Q: Which surface does this nanobody cover on its target, an HTH cro/C1-type domain-containing protein from Bacteroidales?

Target: MGHIEEVAARLKGLREALGLSVADVCAACGIEENKYTAYEQGTTGIPVSTAKRIAEAYGVEIMALLFGEEPKMNSYYITRKGSGETVERRDWYKYQSLAAGFSNRKMEPFLVTVQPNPTAEVHLSSHDGQEFNYVEQGVMELHIDGKIMTLNAGDTIMFDARRPHGMRSVGDKELKFVAVII

Starting nanobody: QVQLVESGGGLVQAGDSLRLSCAASGRTLSLFPMGWFRQALGKEREFVAVINRSGDSTYYTDSVKGRFTISRDNAKNTVYLQMNSLKPEDTAVYYCARSRYLLLRSNLRESDVKYWGQGTQVTVSS

Structure prediction before any mutation:
């Protein structure tokens, strides 16, 4: 069973365990029914921002939704270079968890890799909490609350994630940045 | 736009019963666990009881177990607290609460609550 199919099964399992219809979950989470149905059918992977909204609505850890039972490491957890757990992958971007094995996380750190595409449509999303980005390489065009800004390697930003936000990779190299989501 | 309205409070004698009601507005609110907290004069608000959407999971603080029963009627969008064998120690303002989360695993903490009612006074004389 692939990762997308495993997440789909967990989504369906959570919903059915509570006796909720698809419409109920979508109303509670603010998600379009056709998009949610695709996630539950395993026909498309769930975006990290959408997974966070669903996890928040249920009151479960996002890593429990994405991977099931979490490993239990209470005091520290090392992720070696290149070994982050992939939580979302498309042809043009990848999210990897940097702390999947650390229990009771109060923040979610990701390494995000995005192929250059300066003409890509920027899809906006929002979620509760805050987000911190540190650009390791490449050039990020960041859209927040109607404002557009450029972040180069070494730049950081902290923002209120409830504001509509999205980004695209506009440099010559693939964009890599650390995103910490709280 | 989201309102929780309690009723059924009052002055009673020790050993009496009261039934509190909480009418909730808003369709998405009926999808969530609902509960009751109480606050006695000079004390912090404390958890009393909670019930999940389907009614098959409930939790109670120890001091009310066996005396209080939480229930809900989703068709009426209403949550009830049946309080039997009331004691002077049960004197408090009782607040209806809607959980922030769809899953119910344990007693609610105040941080788990999204919406509060205005409260209804219950006074139990000795």
């Amino acid at each position: 069973m692939g990762h997308i199919e495993e997440v789909a099964a967990r989504l369906k399992g959570l919903r059915e365990a509570l006796g909720l219809s698809v419409a109920d979950v979508c109303a509670a989470c603010g998600i379009e029914e056709n998009k949610y149905t695709a996630y539950e059918q395993g026909t498309t992977g769930i975006p990290v921002s959408t997974a966070k909204r669903i996890a928040e609505a249920y009151g479960v850890e996002i890593m429990a939704l994405l991977f099931g039972e979490e490993p239990k490491m209470n005091s520290y957890y090392i992720t070696r270079k290149g070994s982050g757990e992939t939580v979302e992958r498309r042809d043009w971007y990848k999210y990897q968890s940097l702390a999947a094995g650390f229990s009771n996380r109060k923040m979610e750190p990701f390494l995000v890799t995005v192929q250059p595409n300066p003409t890509a449509e920027v899809h906006l999303s929002s979620h509760d909490g805050q987000e911190f980005n540190y650009v390791e390489q490449g050039v990020m065009e960041l859209h927040i609350d109607g404002k557009i800004m450029t972040l180069n390697a070494g730049d950081t930003i902290m923002f209120d994630a409830r504001r509509p936000h999205g980004m695209r990779s506009v440099g010559d190299k693939e964009l890599k940045f650390v995103a910490v989501i709280i | 736009q989201v309102q929780l309205v309690e009723s059924g409070g009052g002055l009673v004698q020790a050993g009496d019963s009261l039934r509190l009601s909480c009418a909730a507005s808003g369709r998405t609110l009926s999808l969530f666990p609902m509960g009751w907290f109480r606050q006695a004069l000079g004390k912090e608000r404390e958890f009393v009881a909670v019930i999940n959407r389907s009614g098959d999971s409930t939790y109670y603080t120890d001091s009310v177990k066996g005396r209080f029963t939480i229930s809900r009627d989703n068709a009426k969008n209403t949550v009830y607290l049946q309080m039997n064998s009331l004691k002077p120690e049960d004197t408090a303002v009782y607040y209806c609460a809607r959980s922030r989360y769809l899953l119910l695993r344990s007693n609610l903490r105040e941080s788990d609550v999204k919406y509060w009612g205005q409260g209804t006074q219950v006074t139990v004389s000795s």

A: It covers a largely nonpolar patch of helices and loops, spanning target Leu18 to Ala28 and Glu56 to Gly59. All structures and binding effects here are computed, with none measured by experiment. Numbering is sequential along each chain, without an antibody scheme, and every mutation is in the nanobody.

Q: What do Arg53 to His in CDR2 and Tyr101 to His in CDR3 do?

A: Predicted binding is stronger, and this variant becomes the parent sequence. Position 53 trades a salt bridge with target Asp24 and contacts with Gly19 and Leu20 for packing and a backbone hydrogen bond at Leu18. His101 still lies against target Tyr58 and Gly59 and adds a hydrogen bond to Glu56's backbone. Compact polar rings may suit these exposed backbone groups, though neither mutation is isolated.

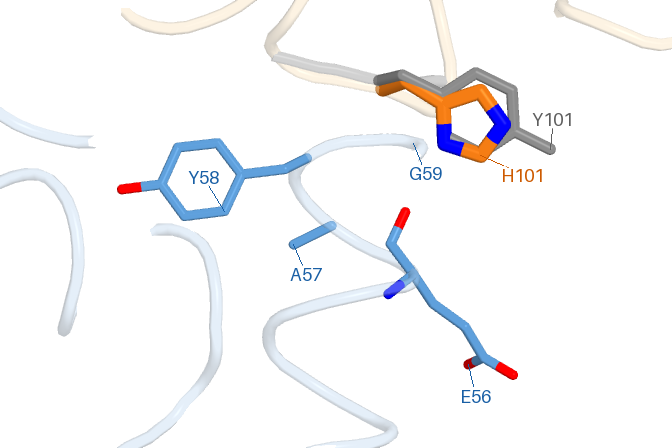
Tyr101 to His beside target Glu56 to Gly59, with the old side chain gray, the new orange and target residues blue. Dashes in these pictures mark polar contacts in a single prediction; some don't hold up in repeat predictions, and the text doesn't count them.

Q: And Thr28 to Ile in CDR1, with Leu103 to Val in CDR3?

A: Predicted binding is much weaker, with no reliable pose. In the parent, Thr28 touches target Ala27, while Leu103 packs against target Leu18 and Tyr58. Valine may be too short there.

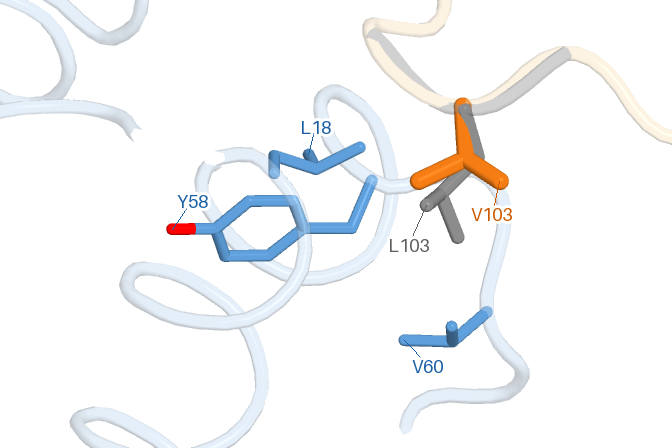
Leu103 to Val near target Leu18, Tyr58 and Val60.

Q: What about Thr28 to Asn with Arg105 to Lys in CDR3?

A: Predicted binding is essentially unchanged, so the parent stays. Asn28 adds a hydrogen bond to target Ala27's backbone, and Lys105 keeps arginine's bond to target Gly59's backbone. Both conservative swaps appear tolerated.

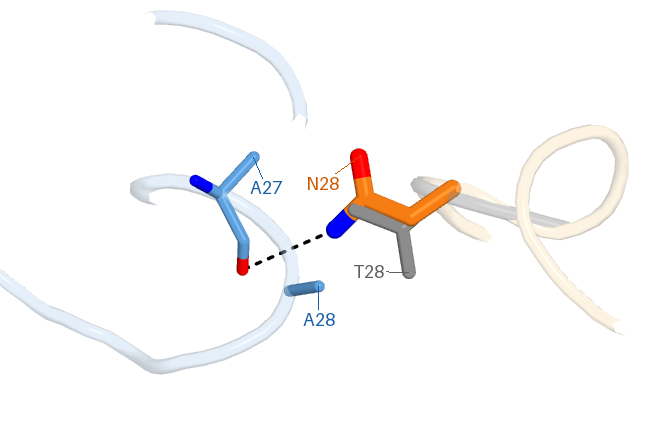
Thr28 to Asn beside target Ala27 and Ala28.

Q: Leu31 to Ala in CDR1, with Arg105 to Asp?

A: This is expected to hurt badly, and the binder's placement becomes uncertain. Alanine may lose leucine's packing against target Asp24, while aspartate shortens position 105 and reverses its charge.

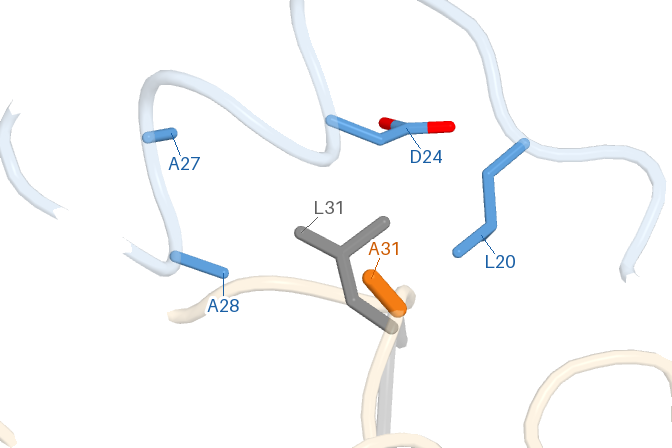
Leu31 to Ala near target Leu20, Asp24, Ala27 and Ala28.

Q: How do Leu102 to Val and Lys114 to Asn, both in CDR3, fare?

A: Predicted binding drops sharply, leaving no dependable pose. The parent's Leu102 nestles among target Leu20, Ala28, Ala57 and Tyr58, whereas Lys114 only grazes target Asp128. Underfilling that nonpolar site is the likelier cause.

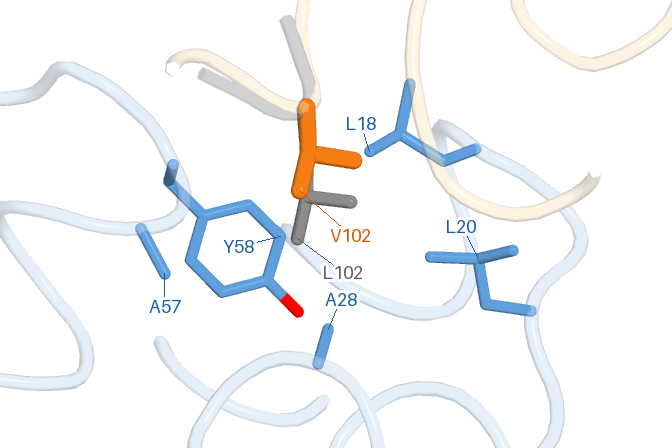
Leu102 to Val, overlaid on the parent's pose, near target Ala28, Ala57 and Tyr58.

Q: Suppose His53 returns to Arg, alongside Arg105 to Leu?

A: Predicted binding is greatly reduced, with no trustworthy arrangement. The mutations remove the histidine bonded to target Leu18 and the arginine bonded to target Gly59. Arg53 permits a pose in the starting design, which casts some suspicion on nonpolar Leu105.

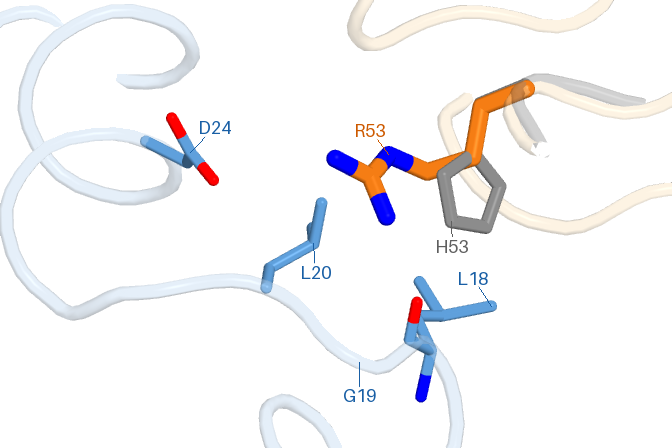
His53 to Arg, overlaid on the parent's pose, near target Leu18, Gly19, Leu20 and Asp24.

Q: What follows from Thr28 to Arg and His101 to Asn?

A: The pair is expected to hurt severely, and no clear pose emerges. Asparagine lacks the ring that rests on target Tyr58 and Gly59, and arginine may fit poorly beside target Ala27.

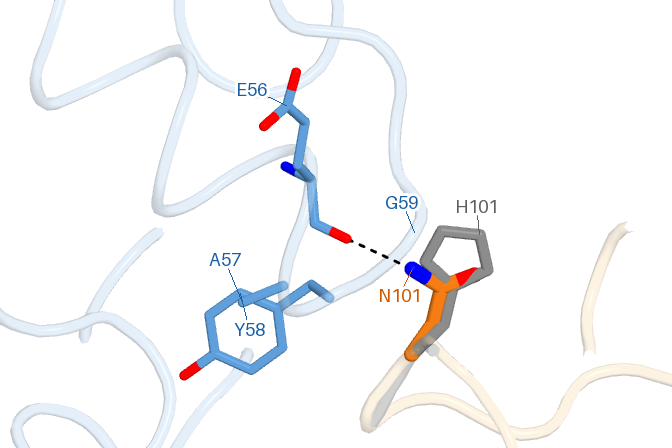
His101 to Asn beside target Glu56 to Gly59.

Q: And Leu102 to Trp with Leu103 to Phe?

A: Predicted binding is far weaker, without a credible pose. Both leucines pack against the target and pair backbone to backbone with its Ala57 and Tyr58. Two bulky rings may prevent that close approach.

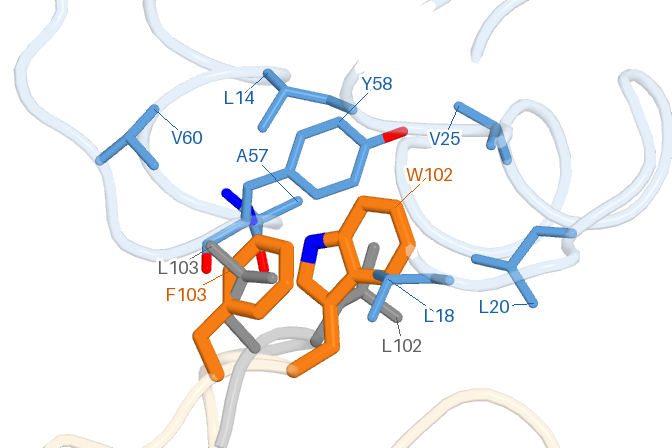
Leu102 to Trp and Leu103 to Phe, overlaid on the parent's pose, near target Leu18, Ala57 and Tyr58.

Q: What about Leu29 to Ser in CDR1, with Leu103 to Ile?

A: Predicted binding is improved, and both mutations enter the parent sequence. Ile103 retains the packing on target Leu18 and Tyr58 and the backbone bond to Tyr58. Neither residue at 29 contacts the target consistently. The contacts leave the gain unexplained, though isoleucine's shape may fit better.

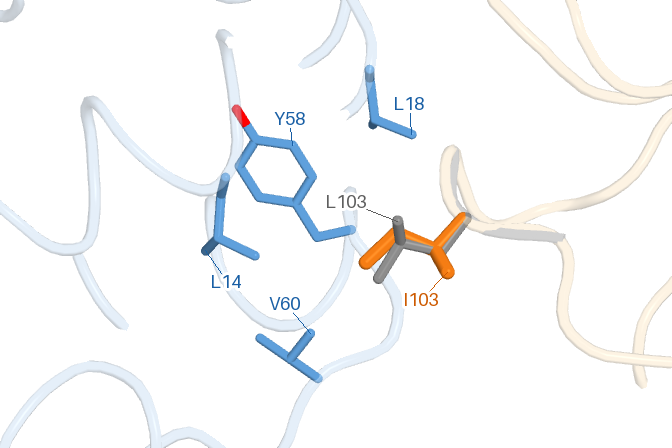
Leu103 to Ile near target Leu14, Leu18, Tyr58 and Val60.

Q: Leu31 to Ile together with Leu102 to Lys?

A: Predicted binding falls steeply, and the pose is unresolved. Lysine would put a charge into the nonpolar site by target Ala28 and Tyr58, probably a greater disturbance than reshaping the contact with target Asp24.

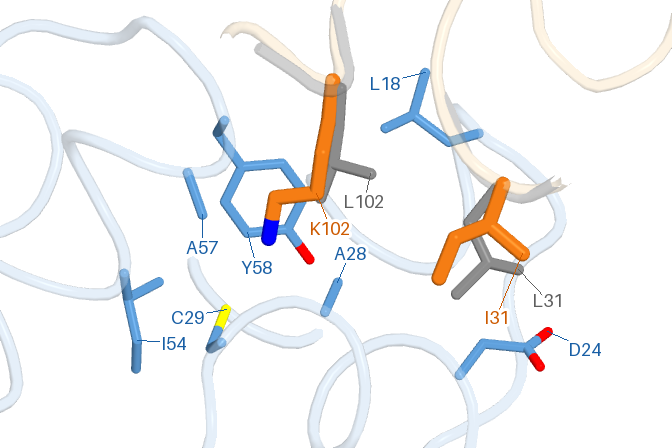
Leu102 to Lys and Leu31 to Ile, overlaid on the parent's pose, near target Asp24, Ala28 and Tyr58.

Q: How about Phe32 to Trp in CDR1, with Leu108 to Phe in CDR3?

A: This is expected to help, and the variant becomes the parent sequence. Trp32 packs on target Ala28 as phenylalanine does, perhaps covering it more fully. Position 108 has no stable target contact either way but could influence the loop's shape. Meanwhile, binder Leu102 loses touch with target Leu20.

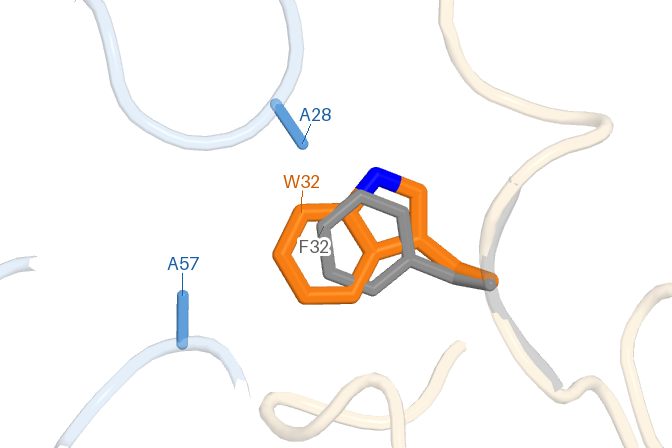
Phe32 to Trp near target Ala28 and Ala57.

Q: What if Trp32 returns to Phe and His101 to Tyr?

A: Predicted binding is weaker, although binder Leu102 regains target Leu20. Phe32 still meets target Ala28, and Tyr101 still covers target Tyr58 and Gly59, but the hydrogen bond to Glu56 disappears. That loss or the smaller ring at 32 could be responsible.

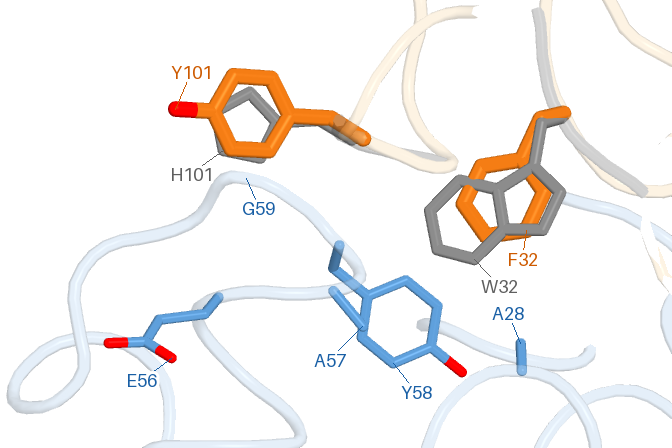
His101 to Tyr and Trp32 to Phe near target Ala28 and Glu56 to Gly59.

Q: And Arg27 to Met in CDR1, with Leu31 to Lys?

A: Predicted binding is reduced. Lys31 forms a salt bridge with target Asp24 and, along with binder Leu102, reaches target Leu20, but binder Thr28 loses target Ala27. Position 27 makes no lasting contact. An exposed salt bridge may not repay the altered packing.

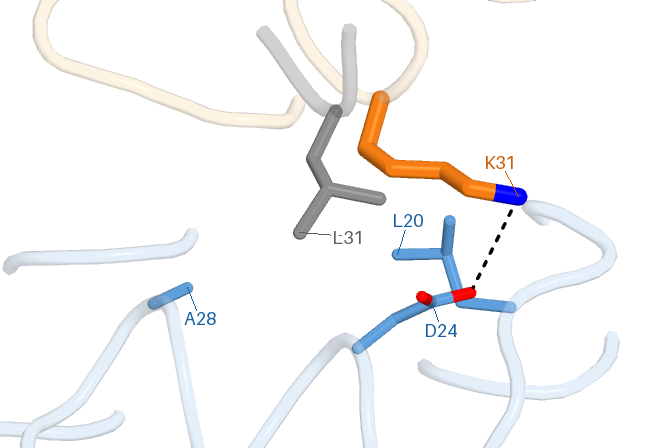
Leu31 to Lys near target Leu20, Asp24 and Ala28.

Q: What do His53 to Phe and Arg105 to Tyr do?

A: They are expected to hurt considerably. Phe53, whose ring cannot form hydrogen bonds, leaves target Leu18 for Leu20. Tyr105 preserves the bond to target Gly59, so the lost histidine contacts are a plausible cause, though losing arginine's charge may also matter.

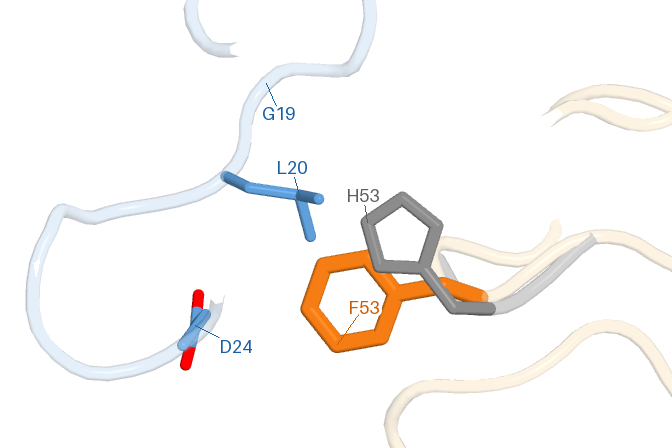
His53 to Phe, with the parent overlaid on the new pose, near target Gly19, Leu20 and Asp24.

Q: Arg100 to His in CDR3, with Leu102 to Phe?

A: Predicted binding is much weaker. Either residue at 100 merely brushes target Glu56 and Ala57. Phe102 keeps leucine's contacts and adds target Leu18 and Leu20, so the extra contacts may reflect crowding.

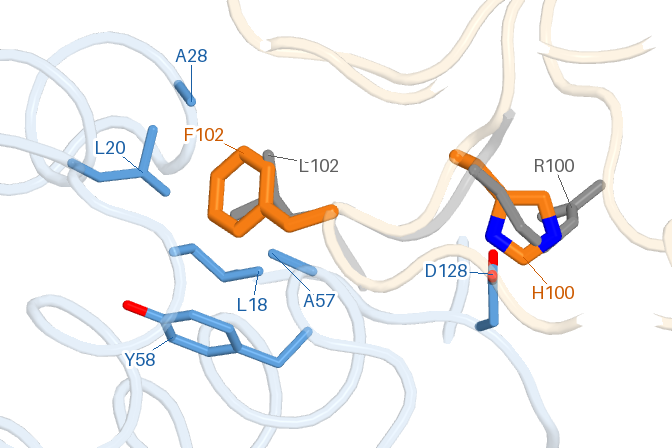
Leu102 to Phe and Arg100 to His near target Leu18, Leu20, Ala57, Tyr58 and Asp128.

Q: How does Arg27 to Lys with Leu31 to Val compare?

A: The variant is expected to hurt binding. Position 27 still has no regular target contact, Val31 still touches target Asp24, and binder Leu102 regains target Leu20. These contacts offer no clear explanation, although shorter valine may pack less well.

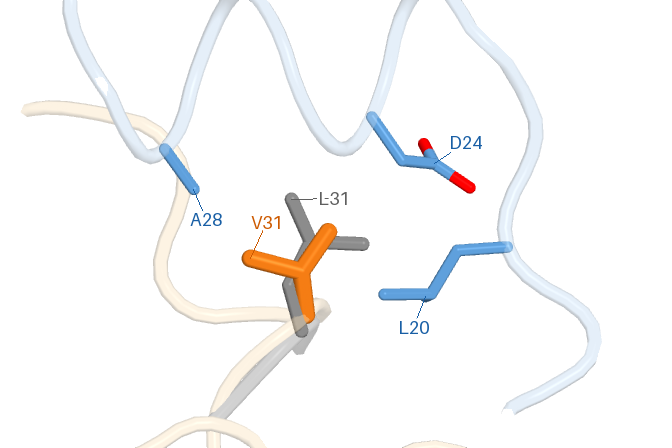
Leu31 to Val near target Leu20, Asp24 and Ala28.

Q: And Trp32 to Phe with His101 to Gln?

A: Predicted binding is greatly reduced. Phe32 keeps target Ala28 and binder Leu102 regains target Leu20, but Gln101 touches only target Gly59, losing Tyr58 and the Glu56 bond. The Phe32 variant with Tyr101 suffers less, suggesting that a ring matters at 101.

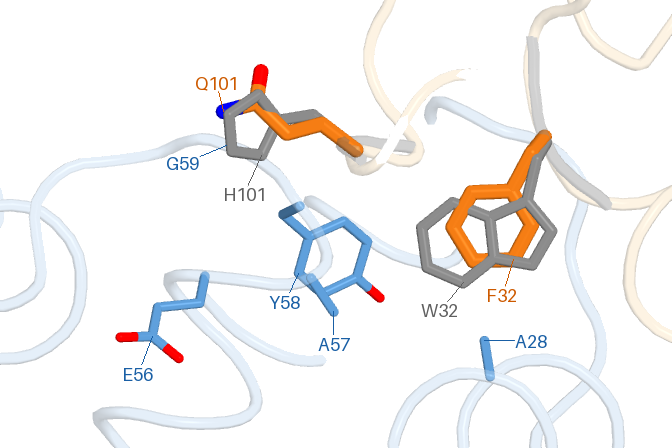
His101 to Gln and Trp32 to Phe near target Ala28 and Glu56 to Gly59.

Q: Which design is best overall?

A: It is the parent carrying Ser29, Trp32, His53, His101, Ile103 and Phe108. Its predicted binding is far stronger than the starting design's, and its modelled interface is confident.

Final nanobody: QVQLVESGGGLVQAGDSLRLSCAASGRTSSLWPMGWFRQALGKEREFVAVINHSGDSTYYTDSVKGRFTISRDNAKNTVYLQMNSLKPEDTAVYYCARSRHLILRSNFRESDVKYWGQGTQVTVSS

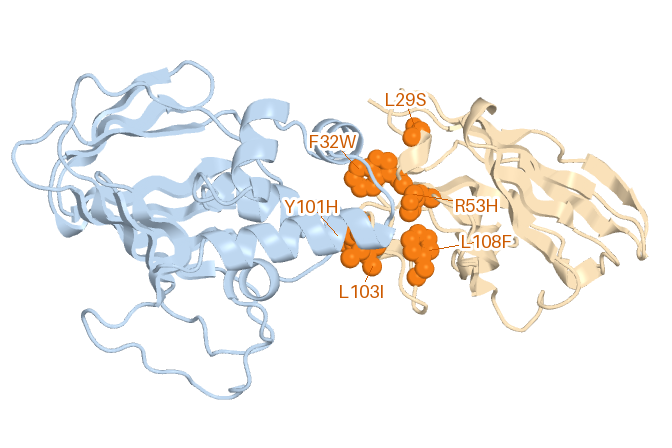
The final complex, with the target pale blue, the binder pale orange and side chains differing from the start as orange spheres.

Q: What does this target want from a binder?

A: The predictions favor a CDR3 with medium aliphatic side chains, Leu102 and Ile103, that pack on the nonpolar patch while their backbone pairs with target Ala57 and Tyr58. They favor histidines at 53 and 101, combining packing with hydrogen bonds to the backbone of target Leu18 and Glu56. Arginine or lysine suits 105, beside target Gly59. In CDR1, they favor Trp32 over target Ala28, Leu31 against Asp24, and a small polar residue at 28.

Because the mutations come in pairs, individual effects remain inferences. Still, the predictions argue against shrinking, enlarging or charging 102, using valine or phenylalanine at 103, removing the ring at 101, replacing Leu31, or dropping the positive charge at 105. An added contact or salt bridge does not by itself ensure stronger predicted binding.